Client: One target histidine sits between both CDR1 and CDR3 of my nanobody. The target is a tetratricopeptide repeat protein from Neisseriales.

Target: MEVFAAFAASLGLMVSYYLMRRLWRQLRYVKPRDRGIDPVGEAEVFLAYGKVSEAVRVLKATVREEPDNLPAKITLLRAYSHSGDSKAYSLLARDVESRLQGQPVWKTIQQHGRELDPTNPLFNR

Starting nanobody: QVQLVESGGGLVQAEGSLRLSCLVSGDVFSSYMLGWYRQAPGKQREFVARINSRGDTAYADSVRGRFTISKDNSKKTLYLQMGSLQPEDTAVYYCRLFGFDGYWGQGTQVTVSS

A model of the two together, with the target as the first chain:
């Protein structure tokens, strides 16, 4: 009886710790990005109207807040391809290579990378 | 919609000069990388020069020192000053707006006679 009570108390503490940690991550993660437009969608609208600088600002902020947001990184590559920021383009392309290699979008990234940074092995392999 | 309109091509003697212009429609000129490509008959289209949104330039080795790319943001016009022209510079010259959603102009013919 006492051994089972000790296990139940220990499980209760672990569950409480887990729930508290989830709550803290939720609180720390919640940023007032507004309840409005998805930032990748917002950047796509900026690009459609030729507002490359605005798209870059939104996407850089998004990537900083969400480093695993691959759609934001792909959209940022699109924006850099228009502005011709070759250094930023190549750095970001290297960052995403392992996740995109083998996909059609990677061929597009390489094609435009050869225009921006033609001797970079990343775009020629 | 973005449109690129080239002008300034023509016939010129070897060692002569020409200036090509490309007028870019729309509110996108200063934010975009722009450049020039050329295509001689029977050859692949090749890079000539580019200028990015910050003003950084790059040139093909074959034209470095003879050609100068520039832009005027207020006139939304890209320029290519071509000097010391040779017969091998004969081609259709295309204005290029770079990027995933980029555009090509219709081209302007440059013919260099010997």
């Amino acid at each position: 009886m006492e051994v089972f009570a000790a296990f139940a108390a220990s499980l209760g503490l672990m569950v409480s710790y887990y729930l508290m940690r989830r709550l803290w991550r939720q609180l720390r993660y919640v940023k007032p990005r507004d309840r409005g437009i998805d930032p990748v969608g917002e950047a796509e609208v900026f690009l459609a109207y030729g507002k490359v600088s605005e798209a870059v600002r939104v996407l850089k902020a998004t990537v900083r807040e969400e480093p695993d947001n691959l759609p934001a990184k792909i959209t940022l590559l699109r924006a850099y391809s228009h502005s011709g920021d070759s250094k930023a383009y190549s750095l970001l392309a290297r960052d995403v290579e392992s996740r995109l290699q083998g996909q059609p979008v990677w061929k597009t990234i390489q094609q435009h990378g050869r225009e921006l940074d033609p001797t970079n092995p990343l775009f020629n392999r | 919609q973005v449109q690129l309109v080239e002008s300034g091509g023509g016939l010129v003697q070897a060692e002569g000069s020409l200036r090509l212009s490309c007028l870019v429609s729309g509110d996108v000129f200063s934010s975009y990388m722009l450049g020039w490509y050329r295509q001689a008959p029977g050859k692949q289209r090749e890079f000539v020069a580019r200028i990015n949104s910050r003003g950084d330039t790059a040139y093909a080795d074959s034209v470095r020192g003879r050609f100068t790319i520039s832009k005027d943001n207020s006139k939304k016009t890209l320029y290519l000053q071509m000097g010391s022209l040779q017969p091998e510079d004969t081609a259709v010259y295309y204005c290029r707006l770079f990027g995933f959603d980029g555009y090509w102009g219709q081209g302007t013919q440059v013919t260099v006679s010997s």

What surrounds that histidine?

Consultant: That is His82, in a mostly helical site. Numbering runs sequentially along each chain, without antibody conventions. All structures and outcomes here are computed predictions, and real binding may differ.

The nanobody's Tyr32 rests against His82, while Met33, Phe98 and Asp101 make backbone hydrogen bonds there. CDR2 meets target Ser83 and Gly84. In CDR3, Phe100 fills a largely nonpolar pocket, and Arg96 and Asp101 form salt bridges with target Glu115 and Arg78, respectively. This design is our initial baseline.

Client: What happens with alanine in place of Ser53, asparagine in place of Arg54 and tryptophan in place of Phe100?

Consultant: The predicted effect is negative. Ala53 keeps the backbone pairing with target Ser83 but lacks the hydroxyl that also bonded there. Position 54 has no lasting contact either way. The larger Trp100 reaches target Ile74 but stops packing against Ser81 and Tyr89. Either loss could matter, and the baseline stays.

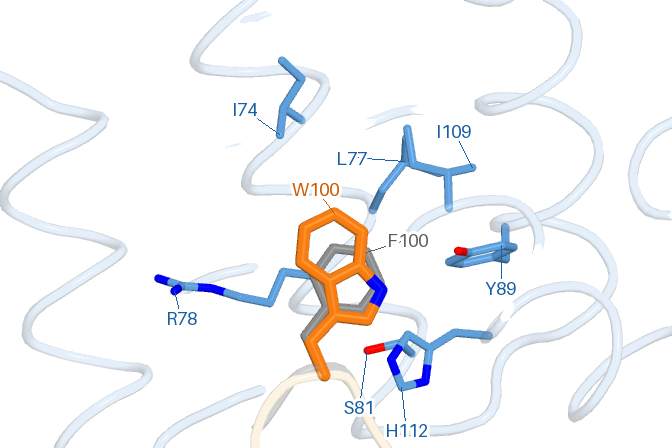
Tryptophan in place of Phe100 near target Ile74, Ser81 and Tyr89, with the old side chain gray, the new orange and target residues blue. In every panel, a dashed line is a polar contact in that particular model; the discussion ignores those that don't recur across predictions.

Client: And leucine in place of Met33, glutamine in place of Gly99 and leucine in place of Phe100?

Consultant: This variant is predicted to destabilize the complex severely, leaving no reliable binding mode. In the baseline, Met33 lies against target Gly84 and Leu116, and Gly99 grazes Ser81, His82 and His112. With the pocket residue changing too, no single substitution can be blamed.

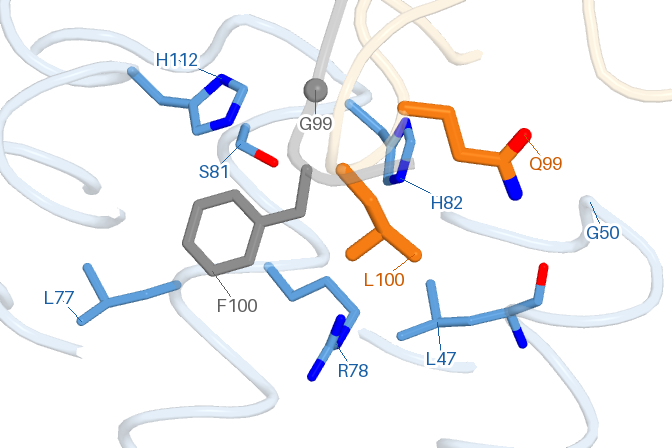
Leucine in place of Phe100 and glutamine in place of Gly99, overlaid on the baseline pose near target Leu77, His82 and His112.

Client: What about valine in place of Gly102?

Consultant: It is expected to hurt badly, and the nanobody cannot be placed with confidence. Gly102 only brushes target His82, so contacts explain little. CDR3 may need a backbone shape that branched valine resists.

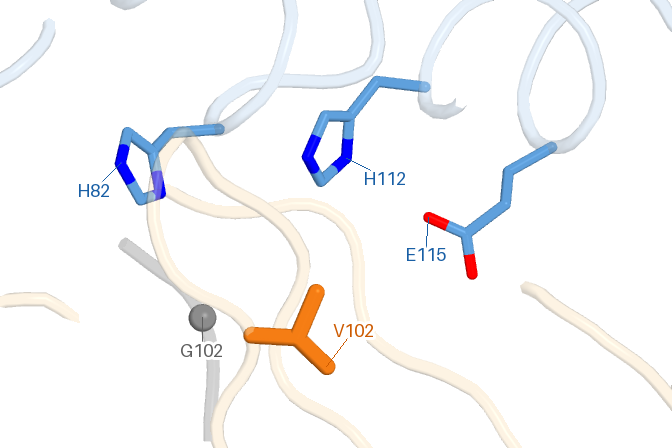
Valine in place of Gly102, overlaid on the baseline pose near target His82, His112 and Glu115.

Client: Suppose we put tyrosine in place of Asn52, alanine in place of Gly99 and glutamate in place of Asp101?

Consultant: The modelled interaction gets much weaker, with no dependable pose. Asn52 hydrogen-bonds to the backbone of target Gly84, where a ring may not fit. Glutamate keeps the charge that pairs with target Arg78 but lengthens its reach. Their effects cannot be separated from alanine's.

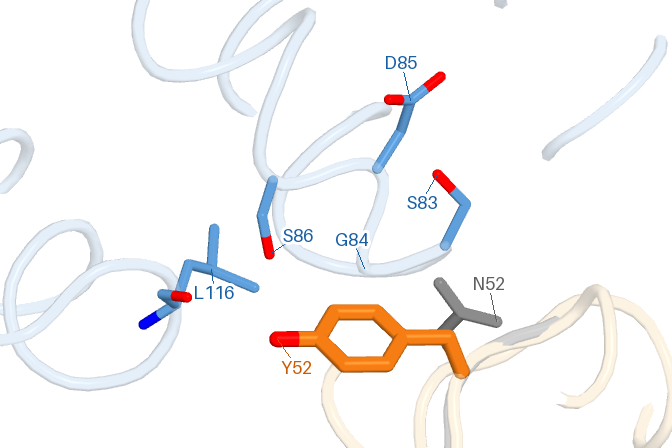
Tyrosine in place of Asn52, overlaid on the baseline pose near target Ser83, Gly84 and Asp85.

Client: How about methionine in place of Ser53, arginine in place of Gly99 and histidine in place of Asp101?

Consultant: The predicted effect is strongly negative, and the docking becomes uncertain. The variant removes both the hydroxyl bonded to target Ser83 and the acid paired with Arg78. It also adds bulk and positive charge near that arginine, which may be unwelcome.

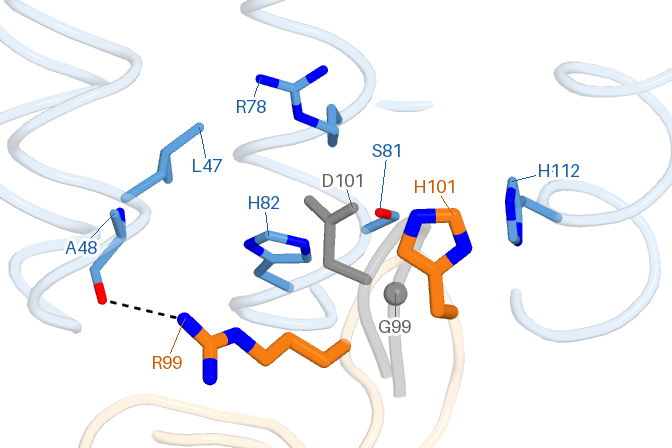
Arginine in place of Gly99 and histidine in place of Asp101, near target Arg78, His82 and His112.

Client: What does alanine in place of Gly99 do alone?

Consultant: It is expected to hurt greatly, with no trustworthy pose remaining. Glycine only skims target Ser81, His82 and His112, yet an added methyl group is enough. I infer tight space or a turn that needs glycine, which could also account for the earlier variants altering this position.

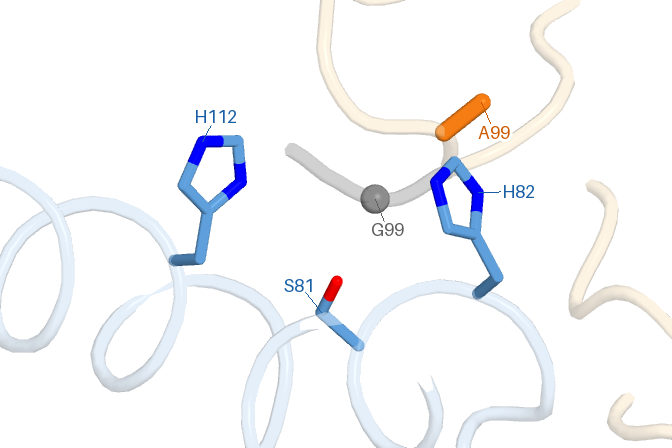
Alanine in place of Gly99, overlaid on the baseline pose near target Ser81, His82 and His112.

Client: And tyrosine in place of Arg96, asparagine in place of Gly99 and glutamate in place of Asp101?

Consultant: Together they are predicted to destabilize the complex sharply. The nanobody docks differently: Tyr96 meets target Glu44, Asn99 grazes Val105 and Glu101 hydrogen-bonds to His112. The salt bridges to Glu115 and Arg78 are gone, and the new contacts apparently do not compensate.

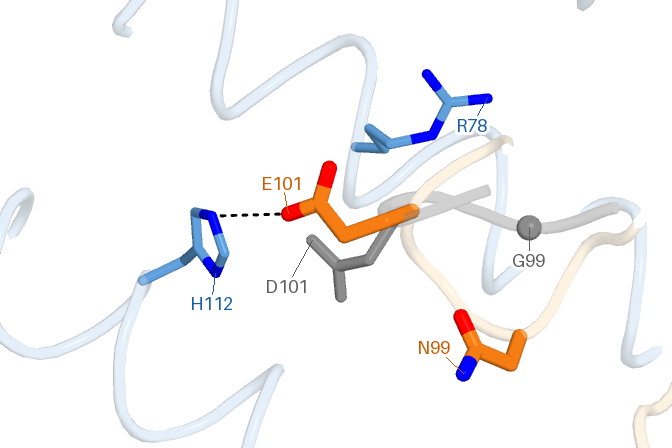
Glutamate in place of Asp101 and asparagine in place of Gly99 near target Arg78 and His112, with the old binder overlaid on the new pose.

Client: What of asparagine in place of Leu97, isoleucine in place of Phe100 and tyrosine in place of Asp101?

Consultant: The modelled interaction gets far weaker, and no clear pose emerges. Leu97 has only a glancing contact with target His82, but the other substitutions reshape the pocket residue and remove the charge facing Arg78. Any of them could contribute.

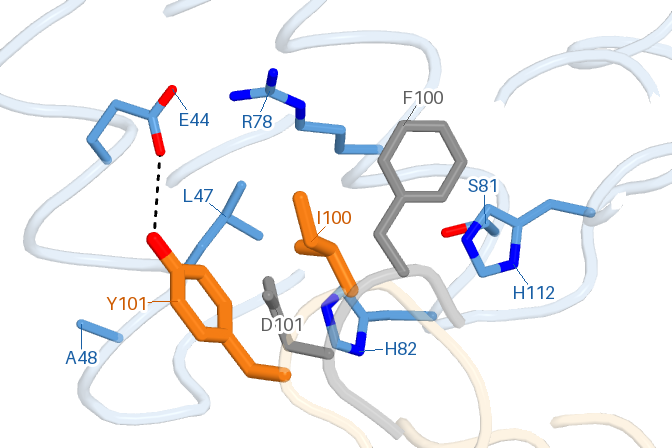
Isoleucine in place of Phe100 and tyrosine in place of Asp101, near target Arg78, Ser81 and His82.

Client: Take leucine in place of Tyr32, leucine in place of Asn52 and histidine in place of Arg96.

Consultant: That is expected to hurt substantially, leaving the placement unresolved. The ring against target Gly50, Val52 and His82 goes, as does the amide bonded to Gly84. Histidine, shorter and usually neutral, is probably a poor partner for Glu115.

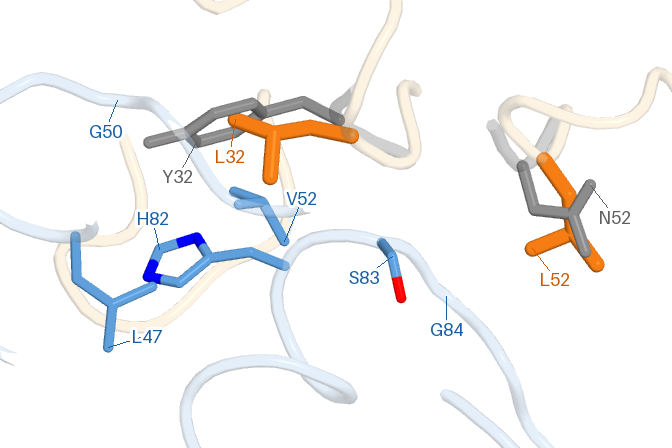
Leucine in place of Tyr32 and of Asn52, overlaid on the baseline pose near target Val52, His82 and Gly84.

Client: What about isoleucine in place of Phe100 by itself?

Consultant: The predicted effect is heavily negative, without a credible pose. Phenylalanine contacts target Leu77, Arg78, Ser81, Tyr89, Thr108, Ile109 and His112. Isoleucine is also hydrophobic, so shape is the likelier problem: it branches right beside the backbone, which here hydrogen-bonds to Ser81.

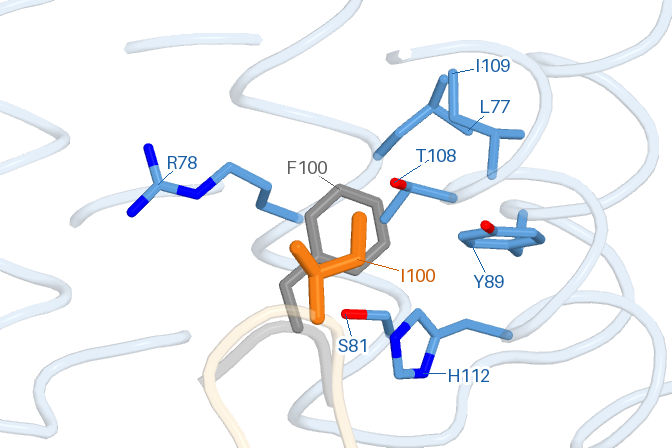
Isoleucine in place of Phe100, near target Leu77, Tyr89, Ile109 and His112.

Client: And asparagine in place of Met33?

Consultant: The modelled interaction gets dramatically weaker, and no pose is convincing. Met33 pairs its backbone with target His82 while resting on Gly84 and Leu116. A short polar amide probably cannot replace that long, flexible, nonpolar side chain.

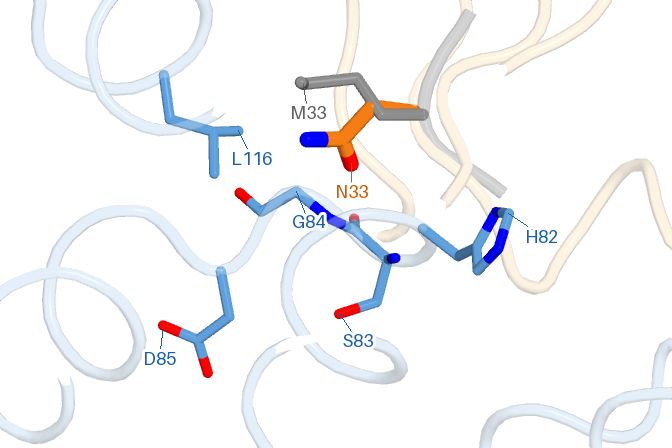
Asparagine in place of Met33, overlaid on the baseline pose near target His82, Gly84 and Leu116.

Client: How does isoleucine in place of Val28 fare?

Consultant: The predicted effect is about neutral. Both residues lie against target Gly50, so the extra carbon finds no new partner. Elsewhere, the nanobody's Asp101 loses its backbone hydrogen bond to His82. The baseline is still the starting design.

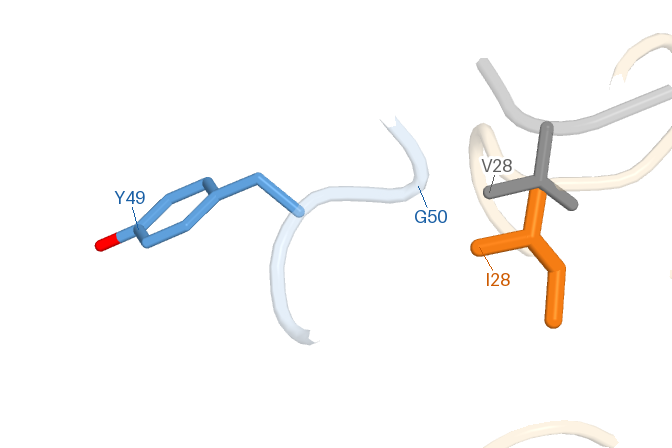
Isoleucine in place of Val28, beside target Tyr49 and Gly50.

Client: What about serine in place of Tyr32, tyrosine in place of Phe98 and isoleucine in place of Gly99?

Consultant: They are predicted to destabilize the complex greatly, with no settled pose. Serine offers less surface to target His82, and tyrosine adds a hydroxyl to the ring beside Glu115. Losing Gly99 may be explanation enough, so this says little about the other substitutions.

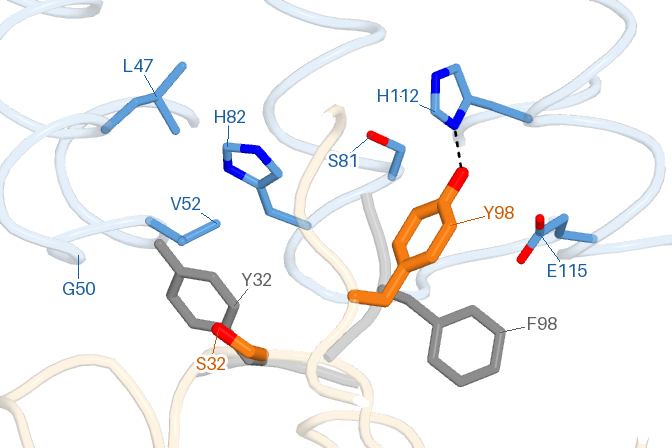
Tyrosine in place of Phe98 and serine in place of Tyr32, near target Val52, His82 and Glu115.

Client: And arginine in place of Tyr32?

Consultant: The modelled interaction gets stronger, making this the new baseline. Arg32 still packs against target His82 but gives up Gly50 and Val52, while the nanobody's Ser31 gains a hydrogen bond to the Gly50 backbone. The flexible arginine may let CDR1 settle better. However, Phe98 and Asp101 lose their backbone bonds to His82, so contacts only partly explain the gain.

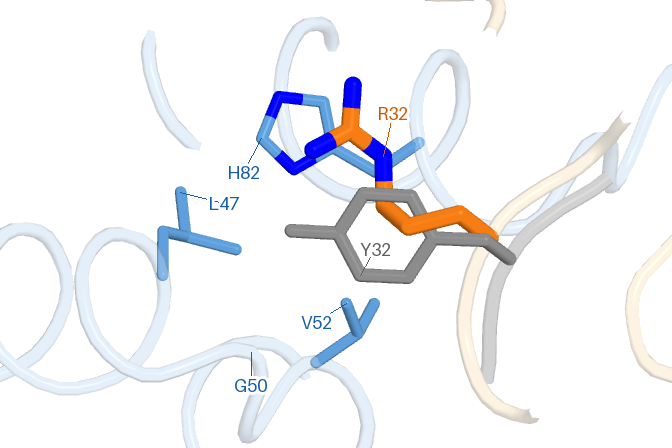
Arginine in place of Tyr32, near target Gly50, Val52 and His82.

Client: On that baseline, what does leucine in place of Phe100 do?

Consultant: The modelled interaction is essentially unchanged, so phenylalanine stays. Leucine keeps most pocket contacts and the backbone bond to target Ser81, trading packing on Ser81 for Thr108. Elsewhere, the nanobody's Ser31 gains packing on Gly50, Asn52 leaves Gly84, and Arg54 loses a salt bridge that this baseline makes with target Asp85. The pocket apparently does not require a ring. Leucine branches farther out than isoleucine, which may explain their difference, although their baselines differ too.

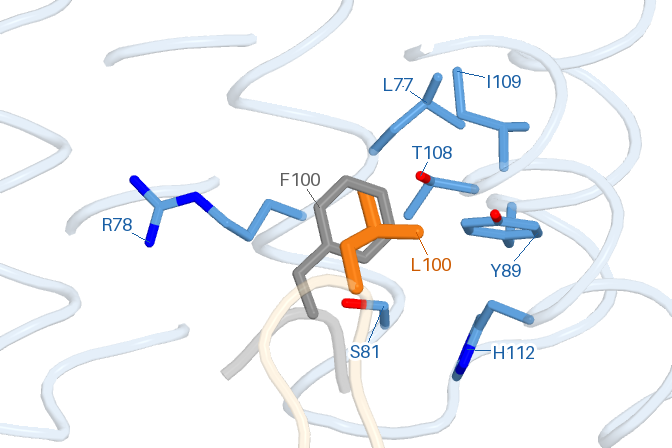
Leucine in place of Phe100, near target Leu77, Tyr89, Thr108 and Ile109.

Client: And histidine in place of Phe100?

Consultant: That is expected to hurt considerably. Histidine keeps the backbone bond to target Ser81 and adds a hydrogen bond to Tyr89, but loses packing against Ser81, Tyr89 and Ile109. The new bond probably cannot repay burying a polar ring among nonpolar neighbors.

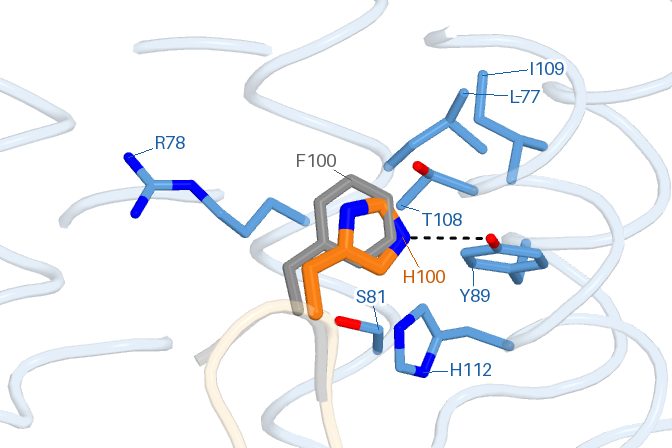
Histidine in place of Phe100, near target Leu77, Tyr89, Ile109 and His112.

Client: What about leucine in place of Arg96?

Consultant: The predicted effect is very negative, and the model finds no firm placement. Leucine has neither the charge nor the reach for a salt bridge with target Glu115. This isolates the position and suggests that the pairing matters, consistent with the tyrosine and histidine variants.

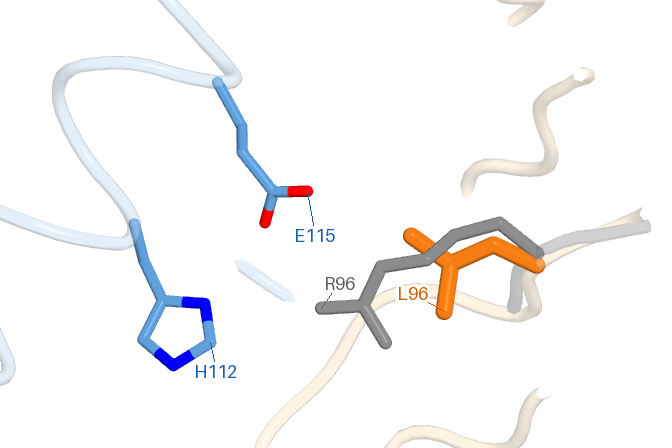
Leucine in place of Arg96, overlaid on the baseline pose near target His112 and Glu115.

Client: And glycine in place of Asn52?

Consultant: It is predicted to destabilize the complex markedly. The hydrogen bond and packing at target Gly84 vanish, and the nanobody's neighboring Ser53 loses its hold on Ser83. Asparagine probably helps position this whole stretch of CDR2.

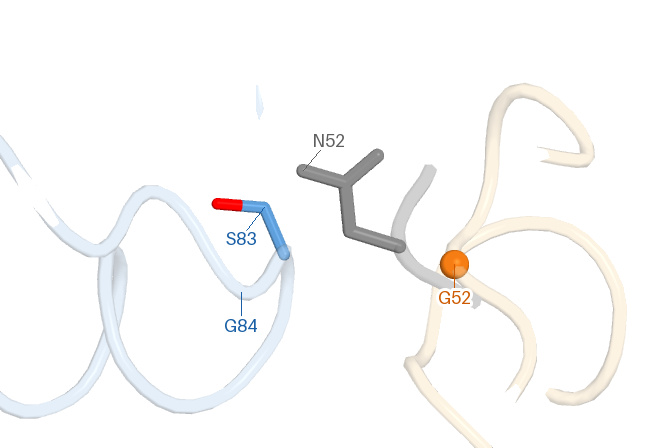
Glycine in place of Asn52, beside target Ser83 and Gly84.

Client: What about isoleucine in place of Val28, serine in place of Arg54 and serine in place of Ala58?

Consultant: The combination is expected to help, and becomes the baseline. Ile28 packs against target Gly50, which valine only grazes in the preceding baseline. Ser54 gives up the salt bridge to Asp85, and position 58 has no lasting target contact either way. Since isoleucine alone was neutral in the starting design, no single substitution can take the credit.

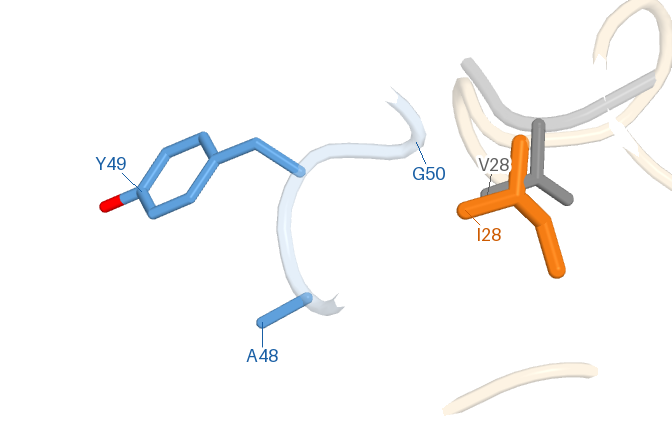
Isoleucine in place of Val28, near target Ala48, Tyr49 and Gly50.

Client: Which design is best overall?

Consultant: That last variant, carrying Ile28, Arg32, Ser54 and Ser58. Its modelled interaction is much stronger than the starting design's, and its interface is confidently predicted.

Final nanobody: QVQLVESGGGLVQAEGSLRLSCLVSGDIFSSRMLGWYRQAPGKQREFVARINSSGDTSYADSVRGRFTISKDNSKKTLYLQMGSLQPEDTAVYYCRLFGFDGYWGQGTQVTVSS

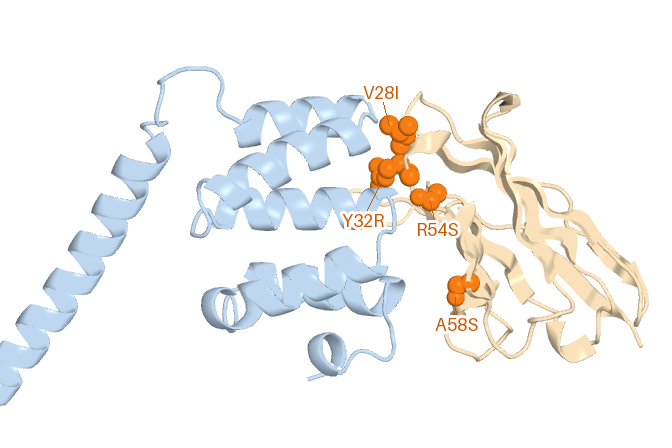
The final complex, with the target pale blue, the nanobody pale orange and side chains differing from the start as orange spheres.

Client: So what does this target want from a binder?

Consultant: The predictions favor a hydrophobic side chain at nanobody position 100, phenylalanine or leucine, in the pocket around target Leu77, Tyr89 and Ile109. They favor Arg96 opposite Glu115, Met33 against Gly84 and Leu116, and arginine over tyrosine at position 32 beside His82. In CDR2, small polar Asn52 and Ser53 suit the target backbone at Ser83 and Gly84, though only Asn52 is tested alone. Asp101, which finally hydrogen-bonds to His82, is also only changed in combinations. The salt bridge from position 54 appears dispensable.

They disfavor isoleucine or histidine in the pocket, a short polar residue at 33, and losing the charge at 96 or the amide at 52. They also argue against adding side chains at Gly99 and Gly102, however little those glycines touch the target.